The target is an ABM domain-containing protein from Porticoccaceae, possibly a single domain of a longer chain. The site is a largely helical surface, bordered by loops and a little strand, where aromatic side chains lie among charged ones. The binder is a nanobody of 120 residues. Every structure and binding outcome here was computed, and none was measured.

Target sequence: MIIRLFKAKIHPGKLNSWEEKVEKFSIPWLKEQEGLLEYYPGKPLSDQSRVYSMLSLWESIEVLKKAVGEDWEQVVLLEDEASLVEEASVEHFEFFGAPPAWLDSEA

Starting nanobody: DVQLVESGGGLVQPGGSLRLSCAASGDTSGINVMGWYRQAPGKQRELVATIFSKGTTYYADSVKGRFTISRDNAKNTVYLQMNSLRPEDTAVYYCNALDYRGFRFLADYWGQGTLVTVSS

The predicted pose of the binder on its target:
Amino acid sequence: MIIRLFKAKIHPGKLNSWEEKVEKFSIPWLKEQEGLLEYYPGKPLSDQSRVYSMLSLWESIEVLKKAVGEDWEQVVLLEDEASLVEEASVEHFEFFGAPPAWLDSEA
Amino acid sequence: DVQLVESGGGLVQPGGSLRLSCAASGDTSGINVMGWYRQAPGKQRELVATIFSKGTTYYADSVKGRFTISRDNAKNTVYLQMNSLRPEDTAVYYCNALDYRGFRFLADYWGQGTLVTVSS
């Protein structure tokens, strides 16, 4: 299982626009992806940080590549997203430890 | 490249119905989101409805319960069924198609628009 951590720092004054984009596009798209196990959208605890996250859990690198493309390890922002985002990062981790019981019930 | 052709616009009385169609042609292999936007005179273009490749939908609050988006994958066509039409639905309706991959648009295509007028 693969953990994907996406983080984006949003330009001042663009926070509501970013939240709308996550709700209207990112979450509906995630729900359609084969091999997505879980997703957890995060917003900053303080507006001063302006950093949002998307933590997702995937069955394998293969399914992740199928969803986001062959450049899955890179941050790729489109023109519309780049106008909202000051900076972004993506990191990947192998799931370490025993699976939670709720993952076993979905297998 | 992708071409989008809208049809089905016209004049209708309040409470009436229309069905818009948007046919996609060309290299549609990456297109996974299609939808409808509208623009009334003097207003900004606004999202009406979207449909994702596996049938997940989104609707603007102003059209929920009255409009239905659907997709015919064999024809690469999306439809907007508009029921209980109101004068405030009067706008040019634009079809949109996207290659969307989580925070990444590979492509963004627009149709020419079709006029919907709701008037007595």

Numbering runs sequentially along each chain, with no antibody scheme. At the start, the nanobody's CDR2 loop lay against target Pro28 and Glu32, while CDR3 reached across target Phe25 and Trp29 toward Phe6 and Trp18. Each mutant was compared with the parent, meaning the best design up to that point.

## Lys54Arg + Thr56Asp + Leu98Val + Phe105Ile

In CDR2, Lys54 and Thr56 hydrogen-bonded to target Glu32, and Lys54 formed a salt bridge with Glu34. In CDR3, Leu98 touched target Phe25 and Phe105 touched Leu78. With these changes introduced, predicted affinity fell, and no reliable pose emerged. Placing aspartate beside a glutamate may have caused repulsion, but no single change can be blamed.

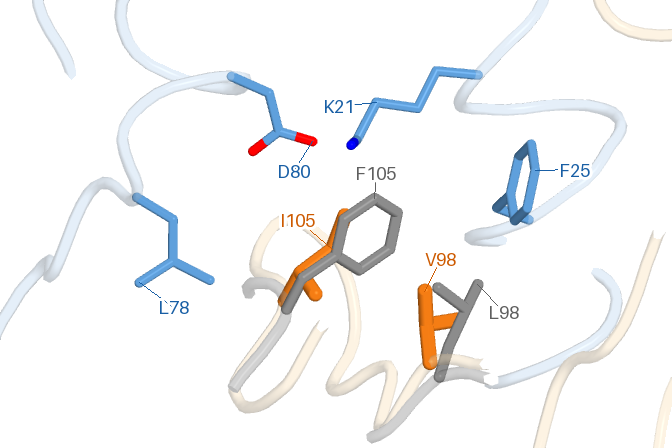
Phe105Ile and Leu98Val near target Phe25 and Leu78, with old side chains gray, new ones orange and target residues blue. The close-ups each come from a single predicted structure, whose polar contacts are dashed; the text follows the consensus of the predictions, so the two can differ.

## Gly102Leu

Gly102, in CDR3, only grazed target Trp29. The leucine mutant came out about level with the parent in predicted affinity and was not kept. Leu102 rested against target Ser26, Trp29 and Leu30, and binder Tyr100 gained a hydrogen bond to the Ser26 backbone. There was apparently room for a side chain, though filling it brought no clear benefit.

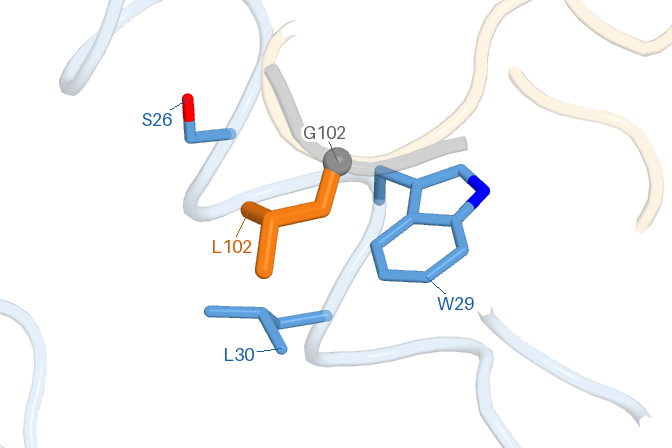
Gly102Leu beside target Ser26, Trp29 and Leu30.

## Phe52Met + Arg101Tyr + Phe103Arg + Arg104Pro

Phe52, in CDR2, covered target Phe25, Pro28, Trp29 and Glu32. In CDR3, Arg101 touched target Val68, Phe103 sat in a pocket lined by Phe6, Trp18, Val22, Ser26 and Met54, and Arg104 paired with Asp71. The predicted effect on affinity was detrimental, and the binder's placement became uncertain. A charge in an oily pocket and a backbone-restricting proline are both plausible causes.

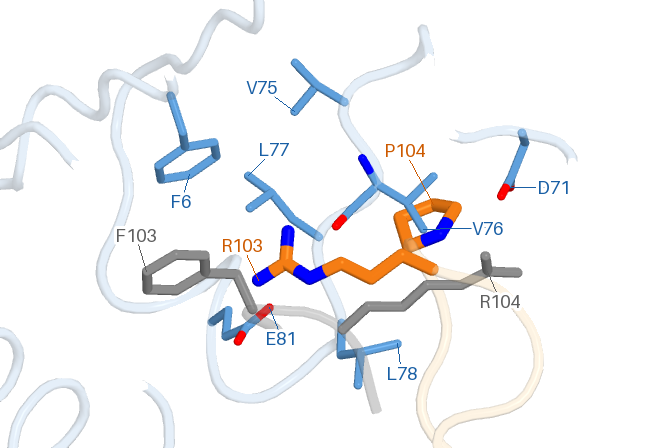
Phe103Arg and Arg104Pro, laid onto the parent's pose, near target Phe6, Asp71 and Glu81.

## Phe52His + Leu98Asn + Arg101Lys + Arg104Lys

Phe52 and Leu98 shared target Phe25, while Arg101 met Val68 and Arg104 met Asp71, Val76 and Glu81. Engineered into the parent, this set loosened predicted binding and left no trustworthy pose. The lysines preserved charge, so suspicion falls more naturally on the polar replacements facing Phe25, though neither was tested alone.

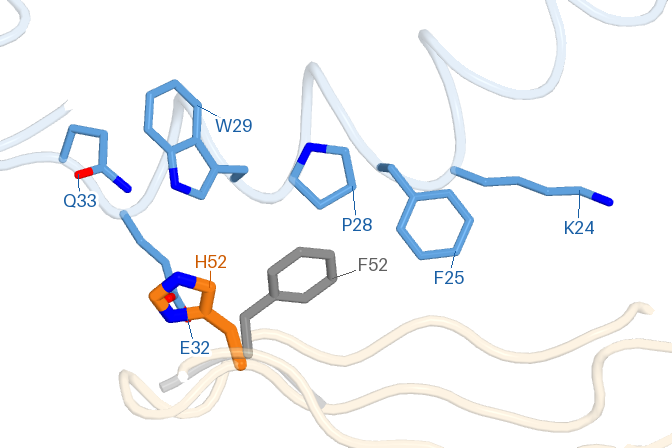
Phe52His, laid onto the parent's pose, beside target Phe25, Pro28 and Trp29.

## Phe105Trp

Phe105 leaned on target Leu78. With tryptophan in its place, predicted affinity held roughly steady, and the parent was retained. The larger ring reached target Phe25 and Glu81 as well as Leu78, suggesting that this position tolerates extra bulk without rewarding it.

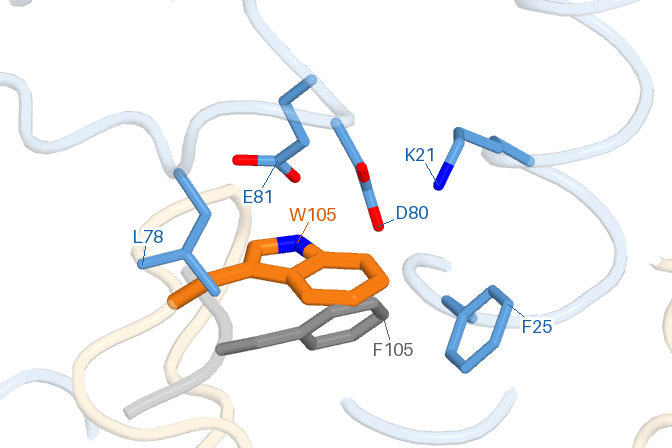
Phe105Trp among target Phe25, Leu78 and Glu81.

## Tyr100Phe

Tyr100, in CDR3, lay against target Phe25, Ser26 and Trp29, with hydrogen bonds to the last two. Removing its hydroxyl gave a predicted affinity gain, and this mutant became the parent.

Phe100 lost the bond to Ser26, kept its backbone bond to Trp29 and added contact with target Lys21. Nearby, the backbones of binder Gly102 and Phe103 bonded to target Ser26 and Lys21 respectively, and Arg101 reached Trp29, while Phe105 left Leu78. A buried hydroxyl has to give up water, so the plain ring may have let the loop settle more favorably.

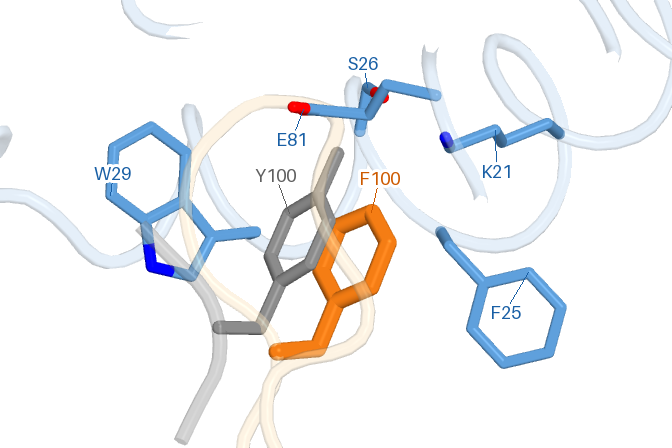
Tyr100Phe with target Lys21, Phe25, Ser26 and Trp29.

## Phe103Met

Phe103 filled the pocket around target Phe6 and Trp18 and bonded to Lys21 through its backbone. Methionine had a detrimental effect on predicted affinity. It kept that bond and still touched Phe6, Trp18 and Ser26, but lost target Val22 and Met54. Binder Arg101 also let go of Trp29, and Gly102 of Ser26. The flexible side chain may have unsettled the loop, though the contacts do not establish the cause.

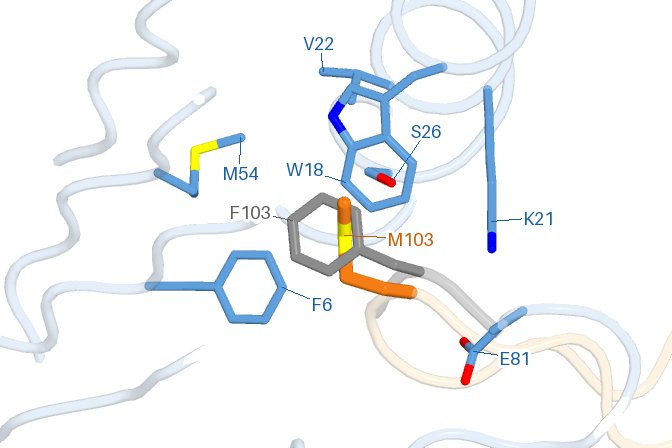
Phe103Met near target Phe6, Trp18, Val22 and Met54.

## Tyr58Arg + Phe100Trp

Tyr58, in CDR2, rested on target Lys24, and Phe100 sat among Lys21, Phe25, Ser26 and Trp29. Together the changes weakened predicted binding, with no dependable pose. Arginine may have been repelled by Lys24, or tryptophan may have crowded the space at position 100.

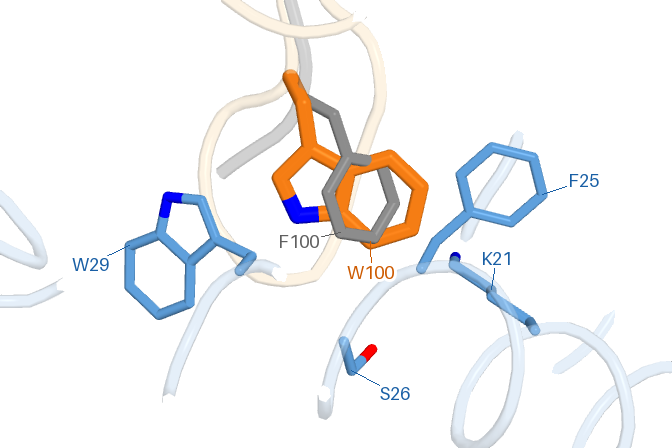
Phe100Trp, laid onto the parent's pose, with target Lys21, Phe25, Ser26 and Trp29.

## Lys54Asn

Lys54 hydrogen-bonded to target Glu32 and formed a salt bridge with Glu34. With asparagine introduced, predicted affinity fell sharply and the pose became unreliable. Asparagine is shorter and neutral, so this acidic edge of the target probably favors lysine's reach and positive charge.

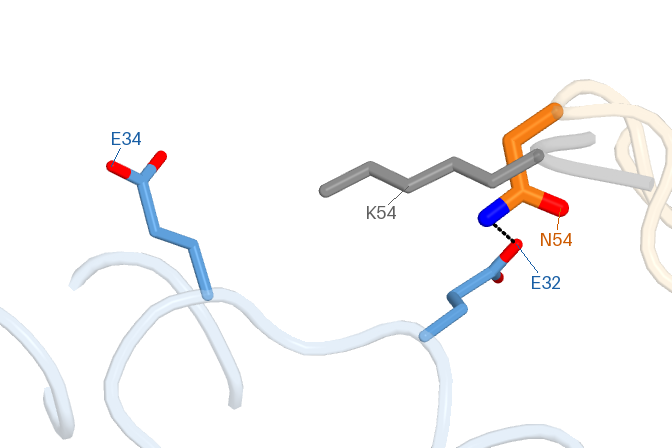
Lys54Asn beside target Glu32 and Glu34.

## Phe103Leu

The ring of Phe103 touched target Phe6, Trp18, Val22, Ser26 and Met54. Leucine brought a predicted affinity loss, and the binder could not be placed with confidence. Being hydrophobic was evidently not enough here; the branched shape may have fitted poorly.

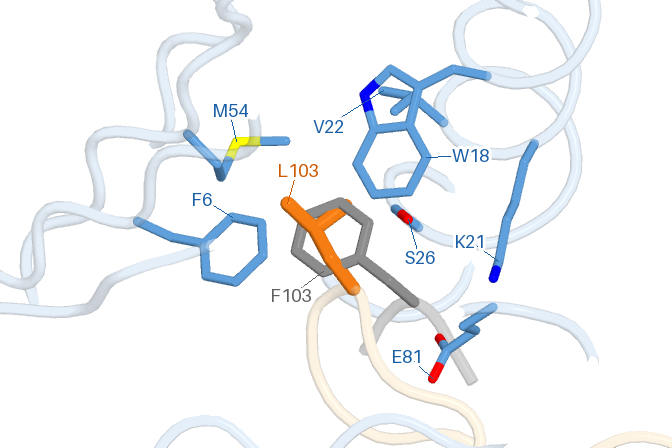
Phe103Leu near target Phe6, Trp18 and Val22.

## Phe100Ser

Phe100 was nestled against target Lys21, Phe25, Ser26 and Trp29. The predicted effect of serine was strongly detrimental, and no credible pose remained. A small polar side chain would leave the target's two aromatic rings poorly covered, which fits the earlier preference for phenylalanine over the more polar tyrosine.

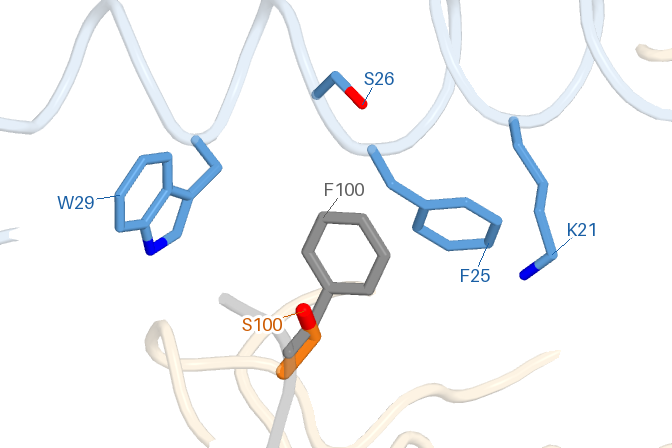
Phe100Ser with target Phe25, Ser26 and Trp29.

## Ser53Gly + Phe103Ile

Ser53, in CDR2, hydrogen-bonded to target Glu32, while Phe103 occupied the pocket by Phe6 and Trp18. Built into the parent, the pair loosened predicted binding and left the pose in doubt. Isoleucine may have shared leucine's difficulty, but its effect cannot be separated from that of the glycine.

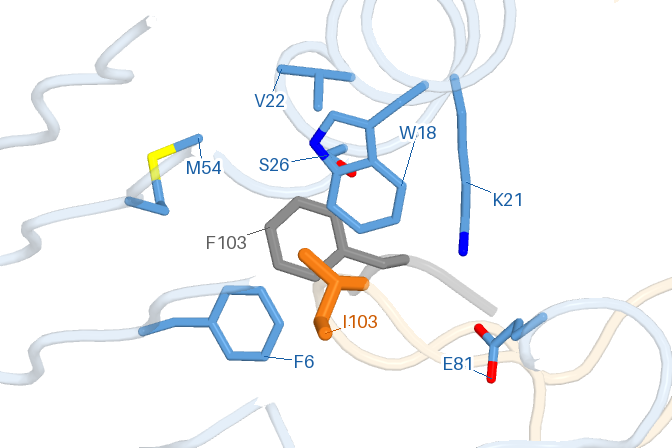
Phe103Ile near target Phe6, Trp18 and Met54.

## Tyr58Trp + Gly102Gln + Phe103Gln + Phe105Tyr

Tyr58 touched target Lys24, the Gly102 backbone bonded to Ser26, Phe103 lay in its pocket, and Phe105 now rested on Lys21 and Phe25. With all four replaced, predicted affinity dropped and no convincing pose was found. Burying a polar glutamine at position 103 is one possible explanation among several.

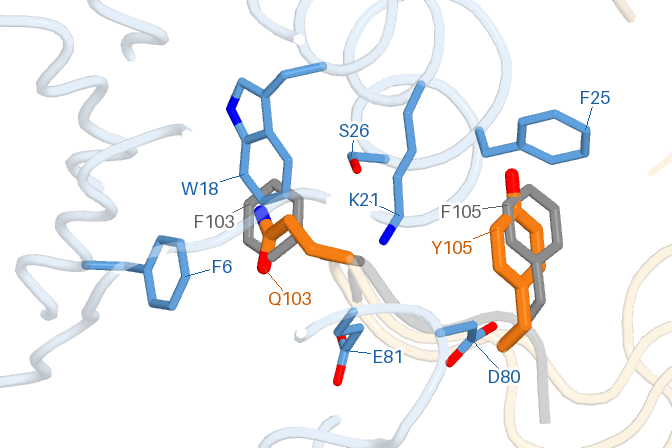
Phe103Gln and Phe105Tyr near target Phe6, Trp18, Lys21 and Phe25.

## Phe52Met

Phe52 spanned target Phe25, Pro28, Trp29 and Glu32. Methionine, this time on its own, gave a predicted affinity loss and an uncertain pose. Proline and aromatic residues pack well against flat rings, and a flexible chain probably covered this patch less effectively.

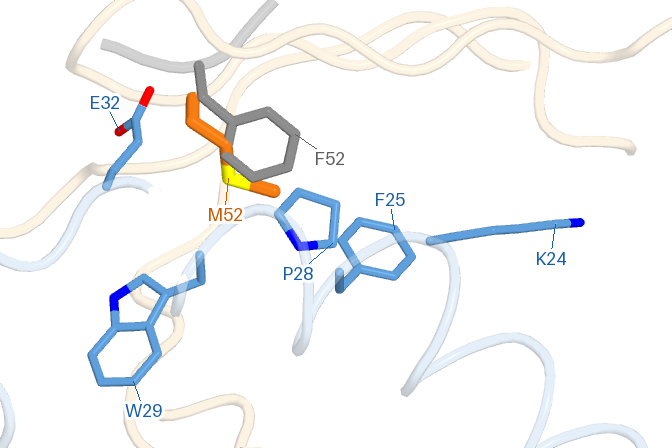
Phe52Met beside target Phe25, Pro28, Trp29 and Glu32.

## Thr56Asn + Phe100Met + Gly102Leu + Phe103Thr

Thr56 touched target Pro28 and bonded to Glu32. Phe100 lay on target Phe25 and Trp29, Gly102 bonded to Ser26, and Phe103 reached Phe6 and Trp18. The effect on predicted affinity was severely detrimental, with no reliable pose. Losing the ring at position 100 may have mattered, as it seemed to with serine, but the other changes cloud the picture.

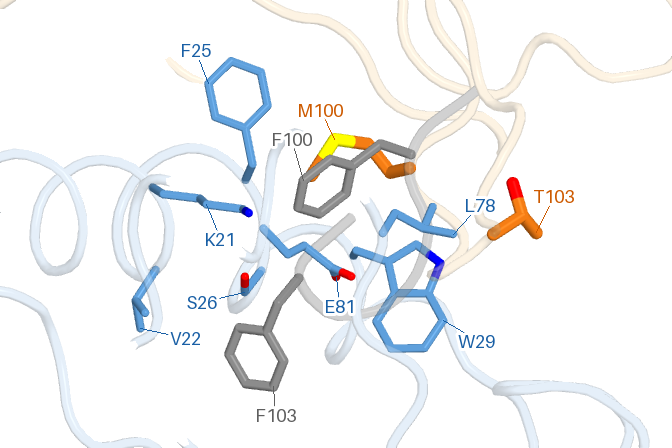
Phe103Thr and Phe100Met, laid onto the parent's pose, near target Val22, Phe25 and Trp29.

## Phe103Gly

Phe103 combined its pocket contacts with a backbone hydrogen bond to target Lys21. Removing the side chain altogether tightened predicted binding, and this mutant became the parent.

Gly103 kept only the bond to Lys21, and Gly102 lost its bond to Ser26. Binder Arg104, however, gained a salt bridge with target Glu81 and a hydrogen bond to the Val76 backbone. Glycine's flexibility may have allowed a rearrangement that methionine and leucine did not. Pocket filling alone cannot explain the results at this position.

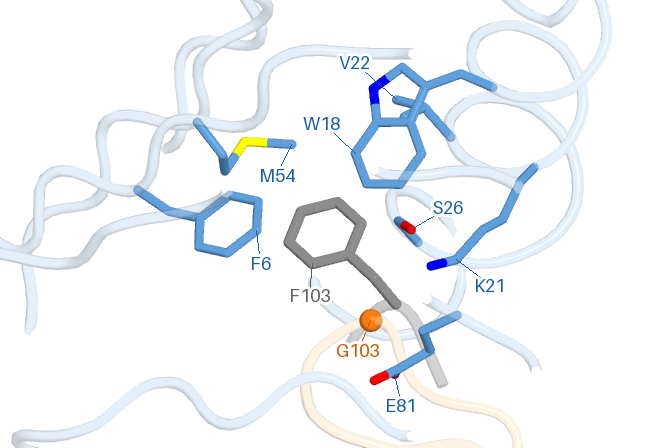
Phe103Gly with target Phe6, Trp18, Lys21 and Glu81.

## Phe52Trp + Asp99Glu + Gly103Phe + Arg104His

Phe52 covered the patch around target Pro28, and Asp99, in CDR3, had no stable target contact. Gly103 bonded to target Lys21, while Arg104 engaged Val76, Leu78 and Glu81. With these changes introduced, predicted affinity rose, and all four were carried forward.

Trp52 touched the same residues as its predecessor, and Glu99 still made no lasting contact. The restored Phe103 met target Phe6 and Trp18 again, but now with Val75, Leu77 and Glu81. His104 lay against Leu78 and hydrogen-bonded to Glu81. Binder Arg101 gained target Ala67 and Val68, Gly102 regained Ser26, and Ser53 lost its side-chain bond to Glu32. A broader ring at 52 and a reseated CDR3 may both have helped, but neither was isolated.

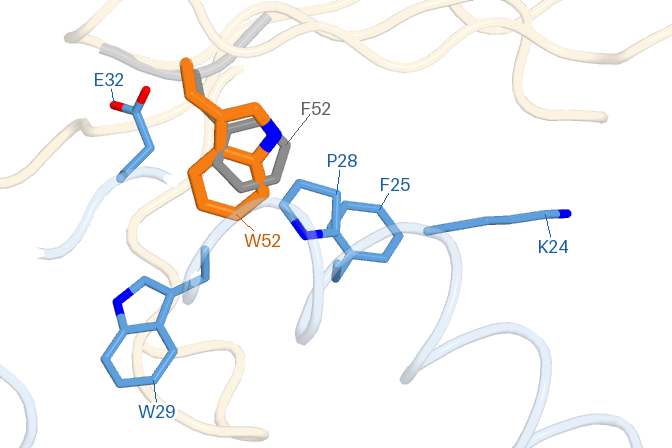
Phe52Trp against target Phe25, Pro28, Trp29 and Glu32.

## Ser53Gly + Gly102Met

Ser53 now held target Glu32 only through its backbone, as Gly102 did Ser26. The pair produced a predicted affinity gain and became the parent.

Both backbone bonds survived, and Met102 added packing against target Trp29 and Val68. Binder Gly55 lost its bond to Glu32, and Arg101 left Ala67. The added hydrophobic contact is a plausible reason, but leucine at 102 had made little difference in an earlier parent, and Gly53 may share the credit.

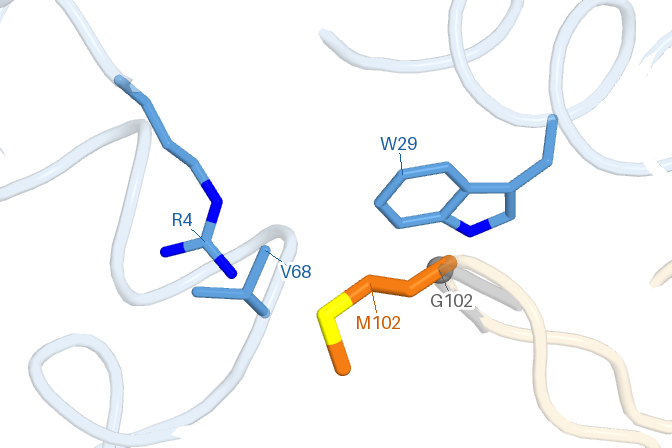
Gly102Met near target Arg4, Trp29 and Val68.

## Tyr58Leu

Tyr58 rested against target Lys24. No clear effect on affinity was predicted for leucine, so the parent stayed. Leu58 still touched Lys24, although binder Leu47, in the framework, no longer did. Either side chain can apparently cover the lysine's hydrocarbon stem.

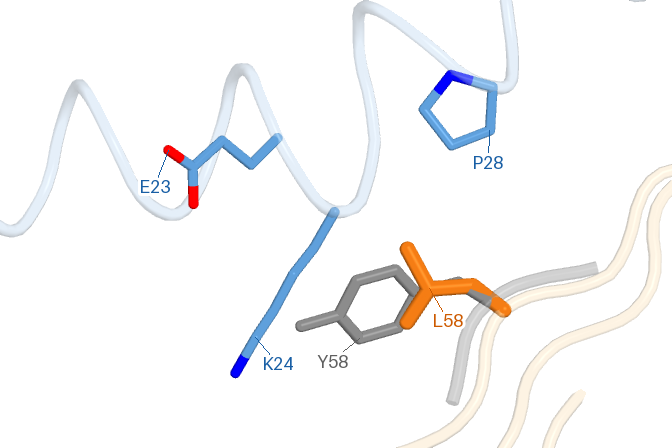
Tyr58Leu beside target Glu23, Lys24 and Pro28.

## What this target wants

The best design carried Phe52Trp + Ser53Gly + Asp99Glu + Tyr100Phe + Gly102Met + Arg104His, with Phe103 back as it began. It was predicted to bind far better than the starting nanobody, with a confidently modelled interface.

Final nanobody: DVQLVESGGGLVQPGGSLRLSCAASGDTSGINVMGWYRQAPGKQRELVATIWGKGTTYYADSVKGRFTISRDNAKNTVYLQMNSLRPEDTAVYYCNALEFRMFHFLADYWGQGTLVTVSS

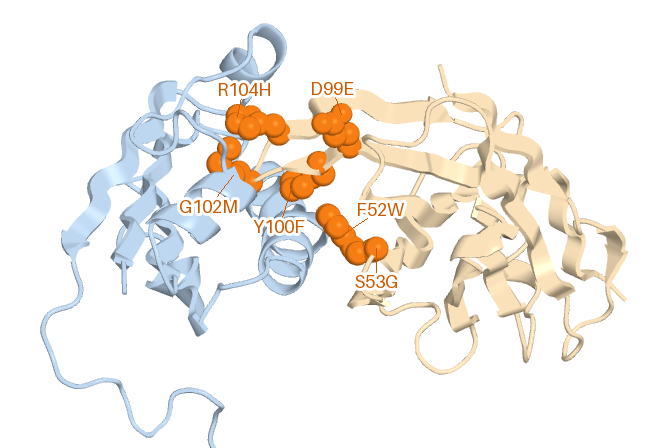
The final complex, with the target pale blue, the binder pale orange and side chains that differ from the start as orange spheres.

The predictions favor aromatic cover for the helical patch around target Phe25, Pro28 and Trp29: phenylalanine at binder position 100, and tryptophan or phenylalanine at 52. At the acidic edge they favor Lys54, which joins Thr56 and the Gly53 backbone in holding target Glu32, although its salt bridge to Glu34 was absent from the final model.

In CDR3, the favored design sets Met102 against target Trp29 and Val68, Phe103 against Phe6 and Trp18, and His104 within hydrogen-bonding reach of Glu81. Position 103 seems to depend on its neighbors, since glycine beat phenylalanine in one setting. Positions 58 and 105 tolerated leucine and tryptophan respectively.

The predictions argue most strongly against serine at 100 and asparagine at 54, and also against methionine at 52 and methionine or leucine at 103. They favor keeping the aromatic contacts and backbone hydrogen bonds intact over simply touching more of the target.